Our target was a PoNe immunity protein domain-containing protein from Vibrio sp. Of14-4, possibly a single domain of it, with this sequence: FPKSYQHLYNAIKTGPLEPSKKEREESIKAYLRGWYKGMKDCYWYGRHKRPVANFFGYWSLEAAMVTLLFNLDDSSYNHLPYYPKDWVEEARKQGFDKSLSKDKLPPINIAFPETPCPVTGLWQSNLTSNVISLKEGETMPGPIQDDNETAYFWVSQTS

We started from this 89-residue minibinder: SKRRVMLRLLLFFVRFLKIIMKLNGDDVDAKDLLAVLLKFEKVMDKFAKDGDIDKELRYKIGDKDYTITFTVRKGDDGKFSMSFRFRID

Let's get our bearings. The binder's first two helices lay against a largely helical, hydrophobic site that included the target's I12, L61, M65, L69 and W87. Its first helix also reached the target's F96, I108, I110 and F153, and the acidic E62, D86 and E90 lay nearby.

Every structure here was computed, and every change in binding is a prediction that no experiment has measured. At each step, a script made substitutions in the baseline, meaning the best design up to that point.

## Step 1: L23S and L33S

Together, L23S and L33S were predicted to impair binding severely. The binder's L33, in the second helix, had rested on the target's I12, while L23, in the first, had no consistent partner on the target. The variant had no reliable bound pose. Trading leucines for small, polar serines may have weakened the interface or the binder's own fold, and we kept neither.

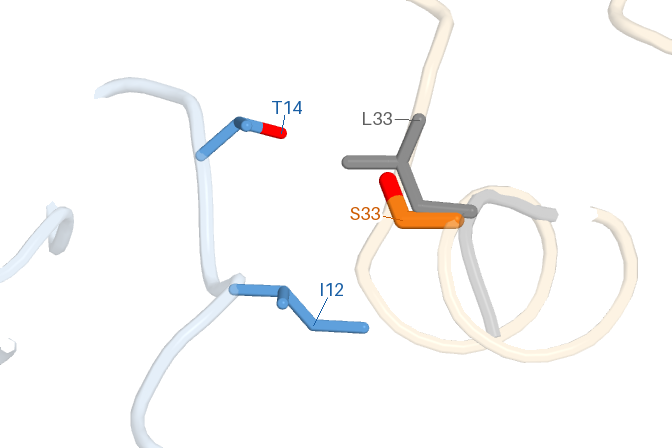
L33S on the baseline pose near the target's I12 and T14, with the old side chain gray, the new one orange and target residues blue. Each close-up shows one of several predicted models, with close polar atoms joined by dashes; only those that persist from model to model count as bonds in the text.

## Step 2: S83V and F86Y

A large loss of predicted binding followed S83V and F86Y. Both sat in the binder's third strand, where S83 had grazed the target's E149 and F86 had lain against its I110. One added a branched, nonpolar group and the other a hydroxyl, but with no dependable pose we could not tell which mattered. The baseline stayed.

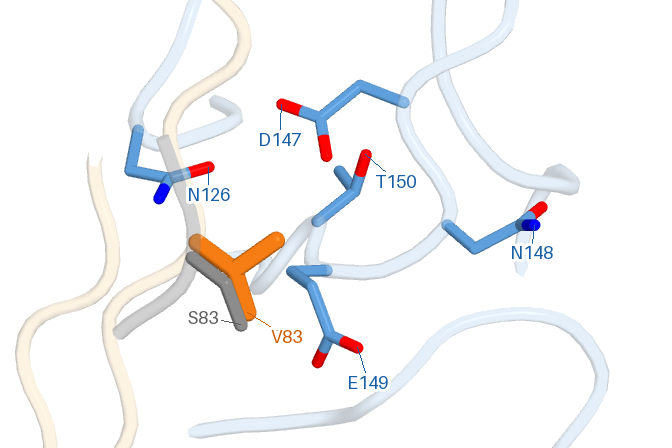
S83V overlaid on the baseline pose, with the target's N126 and D147 to T150.

## Step 3: S83V

On its own, S83V was also predicted to impair binding severely, again leaving the pose uncertain. So valine was enough to reproduce the previous loss, and F86Y remained unjudged. Serine's faint contact with the target's E149 hardly explains so large an effect, although this polar neighborhood may favor a small hydroxyl side chain. We kept serine.

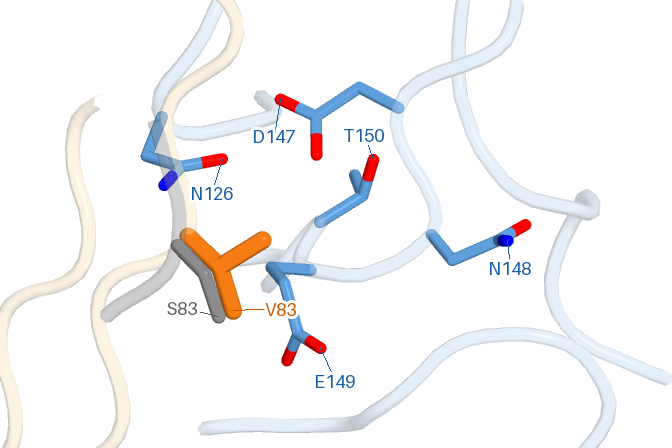
S83V on the baseline pose, beside the target's N126, N148 and E149.

## Step 4: L7N

L7N was predicted to impair binding greatly. This first-helix leucine had leaned on the target's E90, and the variant could not be placed with confidence. Asparagine is polar close to the backbone and a poor helix former, so the position may need a longer stretch of hydrocarbon that also suits a helix. The substitution was dropped.

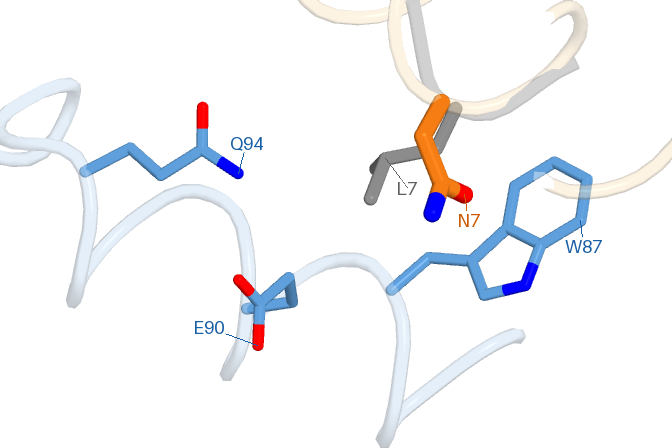
L7N on the baseline pose, with the target's W87, E90 and Q94.

## Step 5: R3T and L37H

With R3T and L37H, predicted binding fell sharply. R3, in the binder's first helix, had formed a salt bridge with the target's D86 and lain against W87. L37, in the second, had touched the target's I12 and M65. No trustworthy pose emerged. Threonine may have been too short to reach W87, or histidine too polar for its hydrophobic neighbors. Neither went forward.

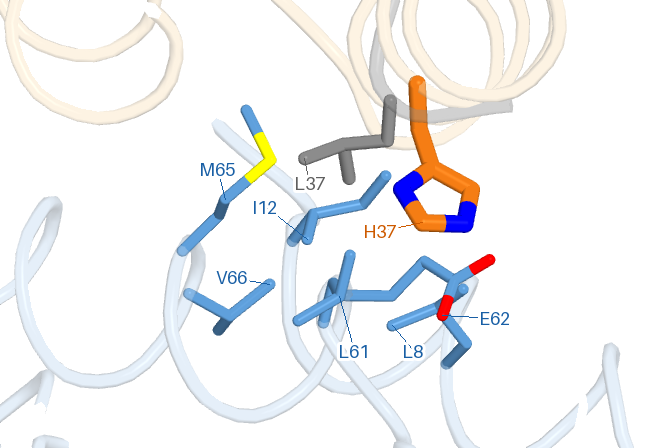
L37H overlaid on the baseline pose, among the target's L8, I12, M65 and V66.

## Step 6: R8K and S81G

The pair R8K and S81G was predicted to impair binding badly. The binder's R8, in the first helix, had rested on the target's L127 and hydrogen-bonded to its backbone. S81, in the third strand, had no lasting target contact. Lysine keeps the charge but loses arginine's reach, and glycine can loosen a strand. With the new pose unresolved, either was plausible, and we discarded both.

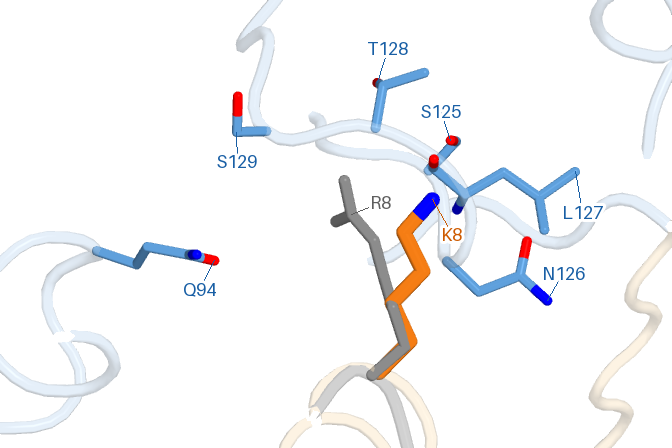
R8K on the baseline pose, with the target's Q94 and S125 to S129.

## Step 7: I19V and K49Y

I19V with K49Y brought another steep drop in predicted binding. The first helix's I19 had met the target's I108 and I110, while the second helix's K49 had only brushed its N54. Valine would offer that hydrophobic patch less surface, but the variant had no credible pose, and tyrosine could also have contributed. The baseline was unchanged.

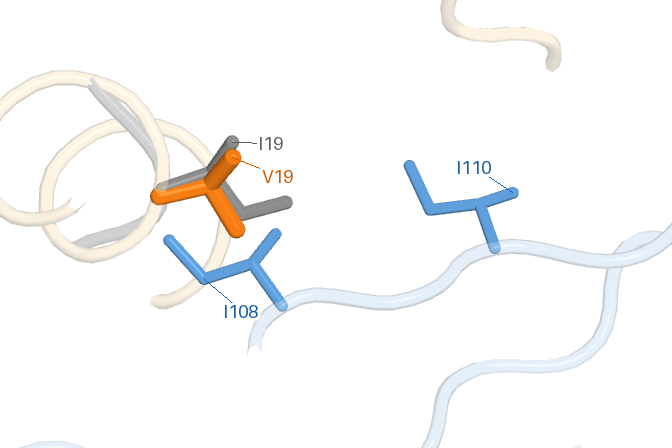
I19V on the baseline pose, facing the target's I108 and I110.

## Step 8: F12Y and A30W

F12Y and A30W were predicted to impair binding, and we passed over them. In the first helix, F12 had touched the target's F153, whereas Y12 met I110. In the second, A30 had fitted against the target's Y9 and I12, whereas W30 kept only Y9.

The pose shifted, the binder's R3 lost its salt bridge, and its D26 came near the target's like-charged E18. The added bulk may have displaced the binder, though we cannot say which substitution did so.

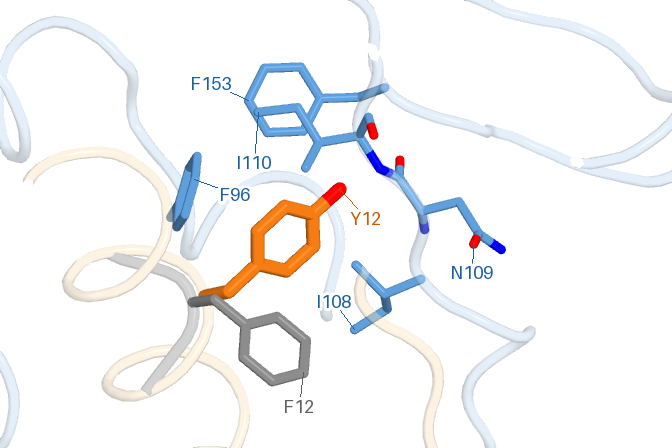
F12Y with the old binder laid onto the new pose, near the target's F96, I110 and F153.

## Step 9: R15K and S83E

For R15K and S83E, the prediction was strongly impaired binding, with no well-defined pose. R15, in the binder's first helix, had lain against the target's F96 and F153 and hydrogen-bonded to Q124. Lysine lacks the flat guanidinium group that suits aromatic neighbors. Meanwhile, glutamate at the binder's position 83 would put a negative charge near the target's E149. Either could have hurt, and neither was kept.

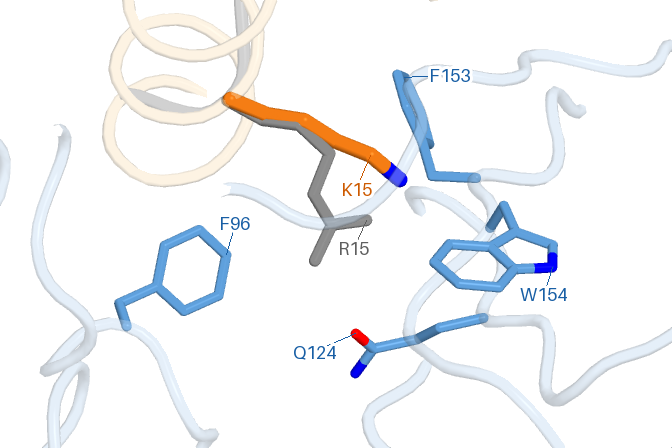
R15K on the baseline pose, with the target's F96, Q124, F153 and W154.

## Step 10: K18F and L38I

Together, K18F and L38I were predicted to improve binding. In the first helix, K18 had lain against the target's L69, L100 and L105. F18 retained L69 and L105 and added P106, I108 and I110. In the second helix, I38 touched the target's Y5 just as leucine had.

An aromatic ring plausibly suited that nonpolar patch better than a charged lysine, though it was never tested alone. The pose also moved, and the binder's R15 gained a hydrogen bond to the backbone of the target's W154. This became the baseline.

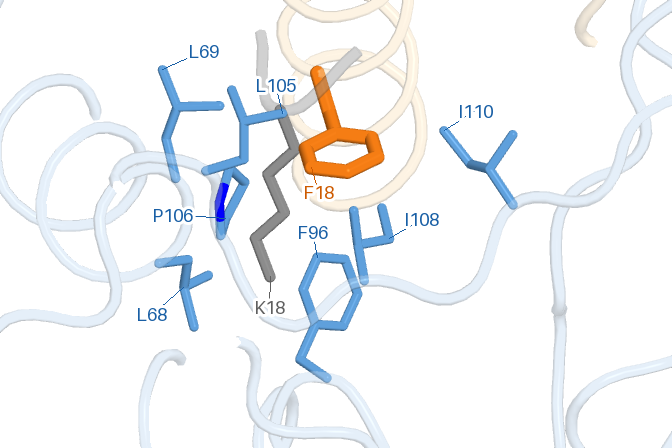
K18F among the target's L68, L69, F96, L105, P106, I108 and I110.

## Step 11: L37V and S83Q

L37V and S83Q were predicted to impair binding heavily. In the new baseline, the binder's L37 reached the target's L8, I12 and M65, and its S83 hydrogen-bonded to the target's S129. The variant gave no convincing pose. Valine may have underfilled the hydrophobic space, but every variant replacing S83 had fared poorly, so glutamine was also suspect. We rejected the pair.

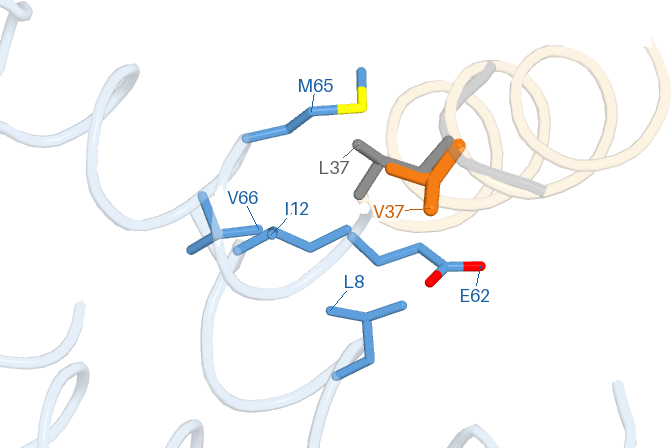
L37V on the baseline pose, with the target's L8, I12, M65 and V66.

## Step 12: E41Q

E41Q was predicted to improve binding. Here, in the binder's second helix, E41 had pressed against the target's E62, negative charge beside negative charge. Q41 still touched E62, but also met W35 and L61 and hydrogen-bonded to the target backbone at W59 and L61.

Notice how little the shape changed. The likely benefit came from removing repulsion and adding an amide that can donate hydrogen bonds. Although the binder's L10 and M44 lost touch with the target's W87, this became our baseline.

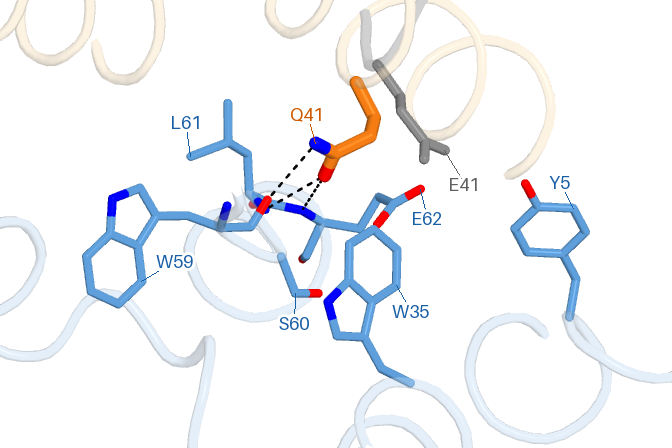
E41Q beside the target's W35, W59, S60, L61 and E62.

## Step 13: R3Y and L10F

Predicted binding improved with R3Y and L10F, both in the first helix. Y3 gave up arginine's salt bridge to the target's D86, but stayed against W87 and hydrogen-bonded to it. L10 had touched the target's A64 and M65, and F10 extended that to L61, L68 and W87.

The larger ring probably filled this hydrophobic hollow more fully, though the credit belongs to the pair. The salt bridge was evidently dispensable in this combination. We carried both forward.

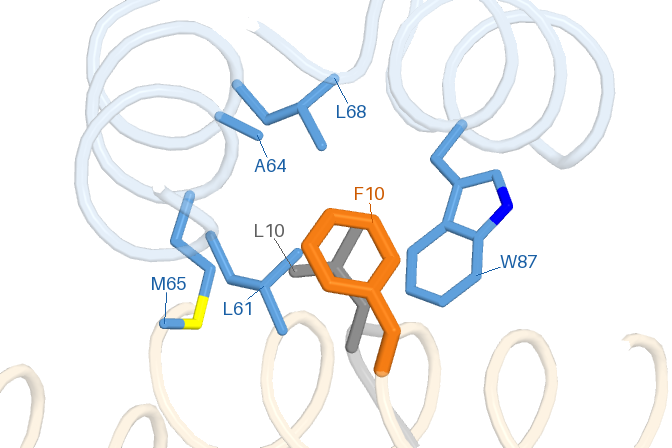
L10F among the target's L61, A64, M65, L68 and W87.

## Step 14: K31E and K49E

K31E and K49E left predicted binding about the same. Both lay in the binder's second helix. K31 had skimmed the target's Y9, and E31 skimmed F1 and Y9, while position 49 made no persistent contact either way. These residues were probably too peripheral for charge reversal to matter, and the baseline stood.

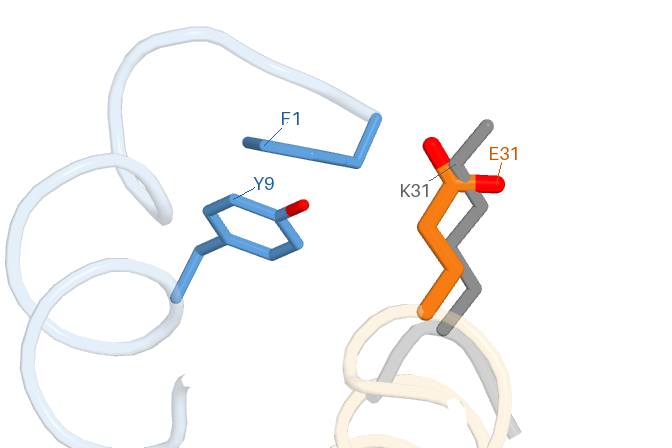
K31E near the target's F1 and Y9.

## Step 15: D45I

D45I made no appreciable difference to predicted binding. In the second helix, D45 had lightly touched the target's F56 and G57, and I45 settled against G57. Elsewhere, the binder's Y3 gained the target's W59 while its L37 lost V66. A glycine in a loop probably offered isoleucine little to bury against, and we did not adopt it.

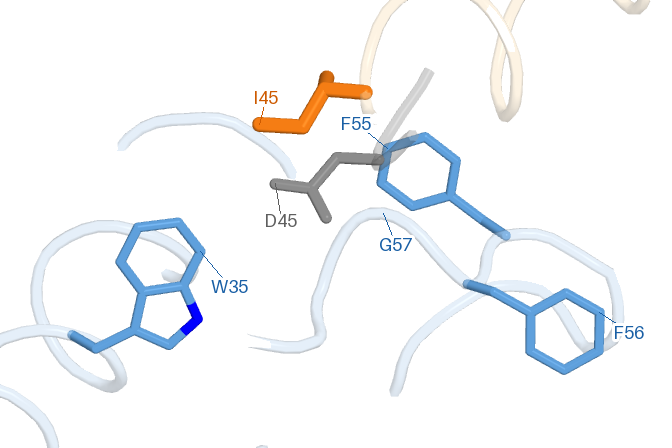
D45I with the target's W35, F55, F56 and G57.

## Step 16: L7K and A30S

With L7K and A30S, predicted binding was essentially unchanged, so the baseline remained. The binder's K7 lay against the target's W87 and E90, as leucine had. S30 kept the target's Y9 but lost I12, and the binder's V28 lost its backbone hydrogen bond to the target's T14.

Think back to asparagine at position 7. Lysine's long, helix-friendly chain may have stood in for leucine where asparagine could not, although the baseline had also changed since then.

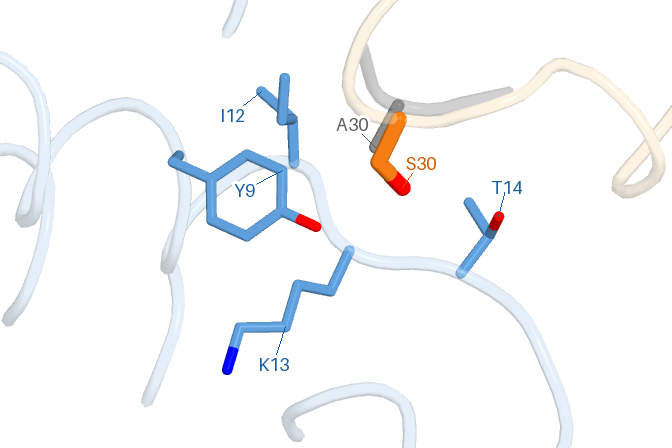
A30S beside the target's Y9, I12, K13 and T14.

## What the predictions favored

The best design came from step 13 and carried R3Y, L10F, K18F, L38I and E41Q. It had a confidently modelled interface and was predicted to bind far better than the start. Here is its sequence: SKYRVMLRLFLFFVRFLFIIMKLNGDDVDAKDLLAVLIKFQKVMDKFAKDGDIDKELRYKIGDKDYTITFTVRKGDDGKFSMSFRFRID

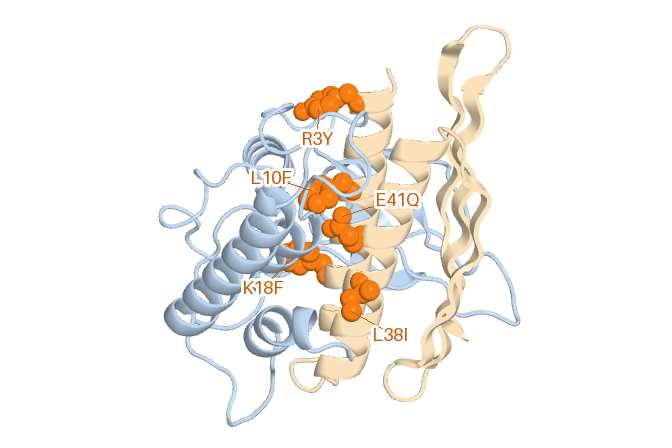
The final complex, with the target pale blue, the binder pale orange and side chains that differ from the start as orange spheres.

So what did this target want? The predictions favored broad hydrophobic coverage from the binder's first helix: F10 against the target's L61, M65 and W87, F18 against L68, L69 and F96, and Y3 on W87. Each arrived in a pair, so its individual contribution is inferred. The clearest single lesson was a neutral amide at binder position 41, bonding to the target backbone beside E62.

The binder's L33, L34 and L37 covered the target's I12, its R15 lay on F96 and F153, and its third strand made backbone hydrogen bonds with the target's N126 and E149. The predictions favored keeping serine at binder position 83 and a side chain such as leucine or lysine at 7, while 31, 45 and 49 tolerated the changes tried on the final baseline. They argued against an acid at 41, asparagine at 7 and valine at 83. More tentatively, they also discouraged a bulky residue at 30, and smaller or more polar replacements for the leucines at 33 and 37.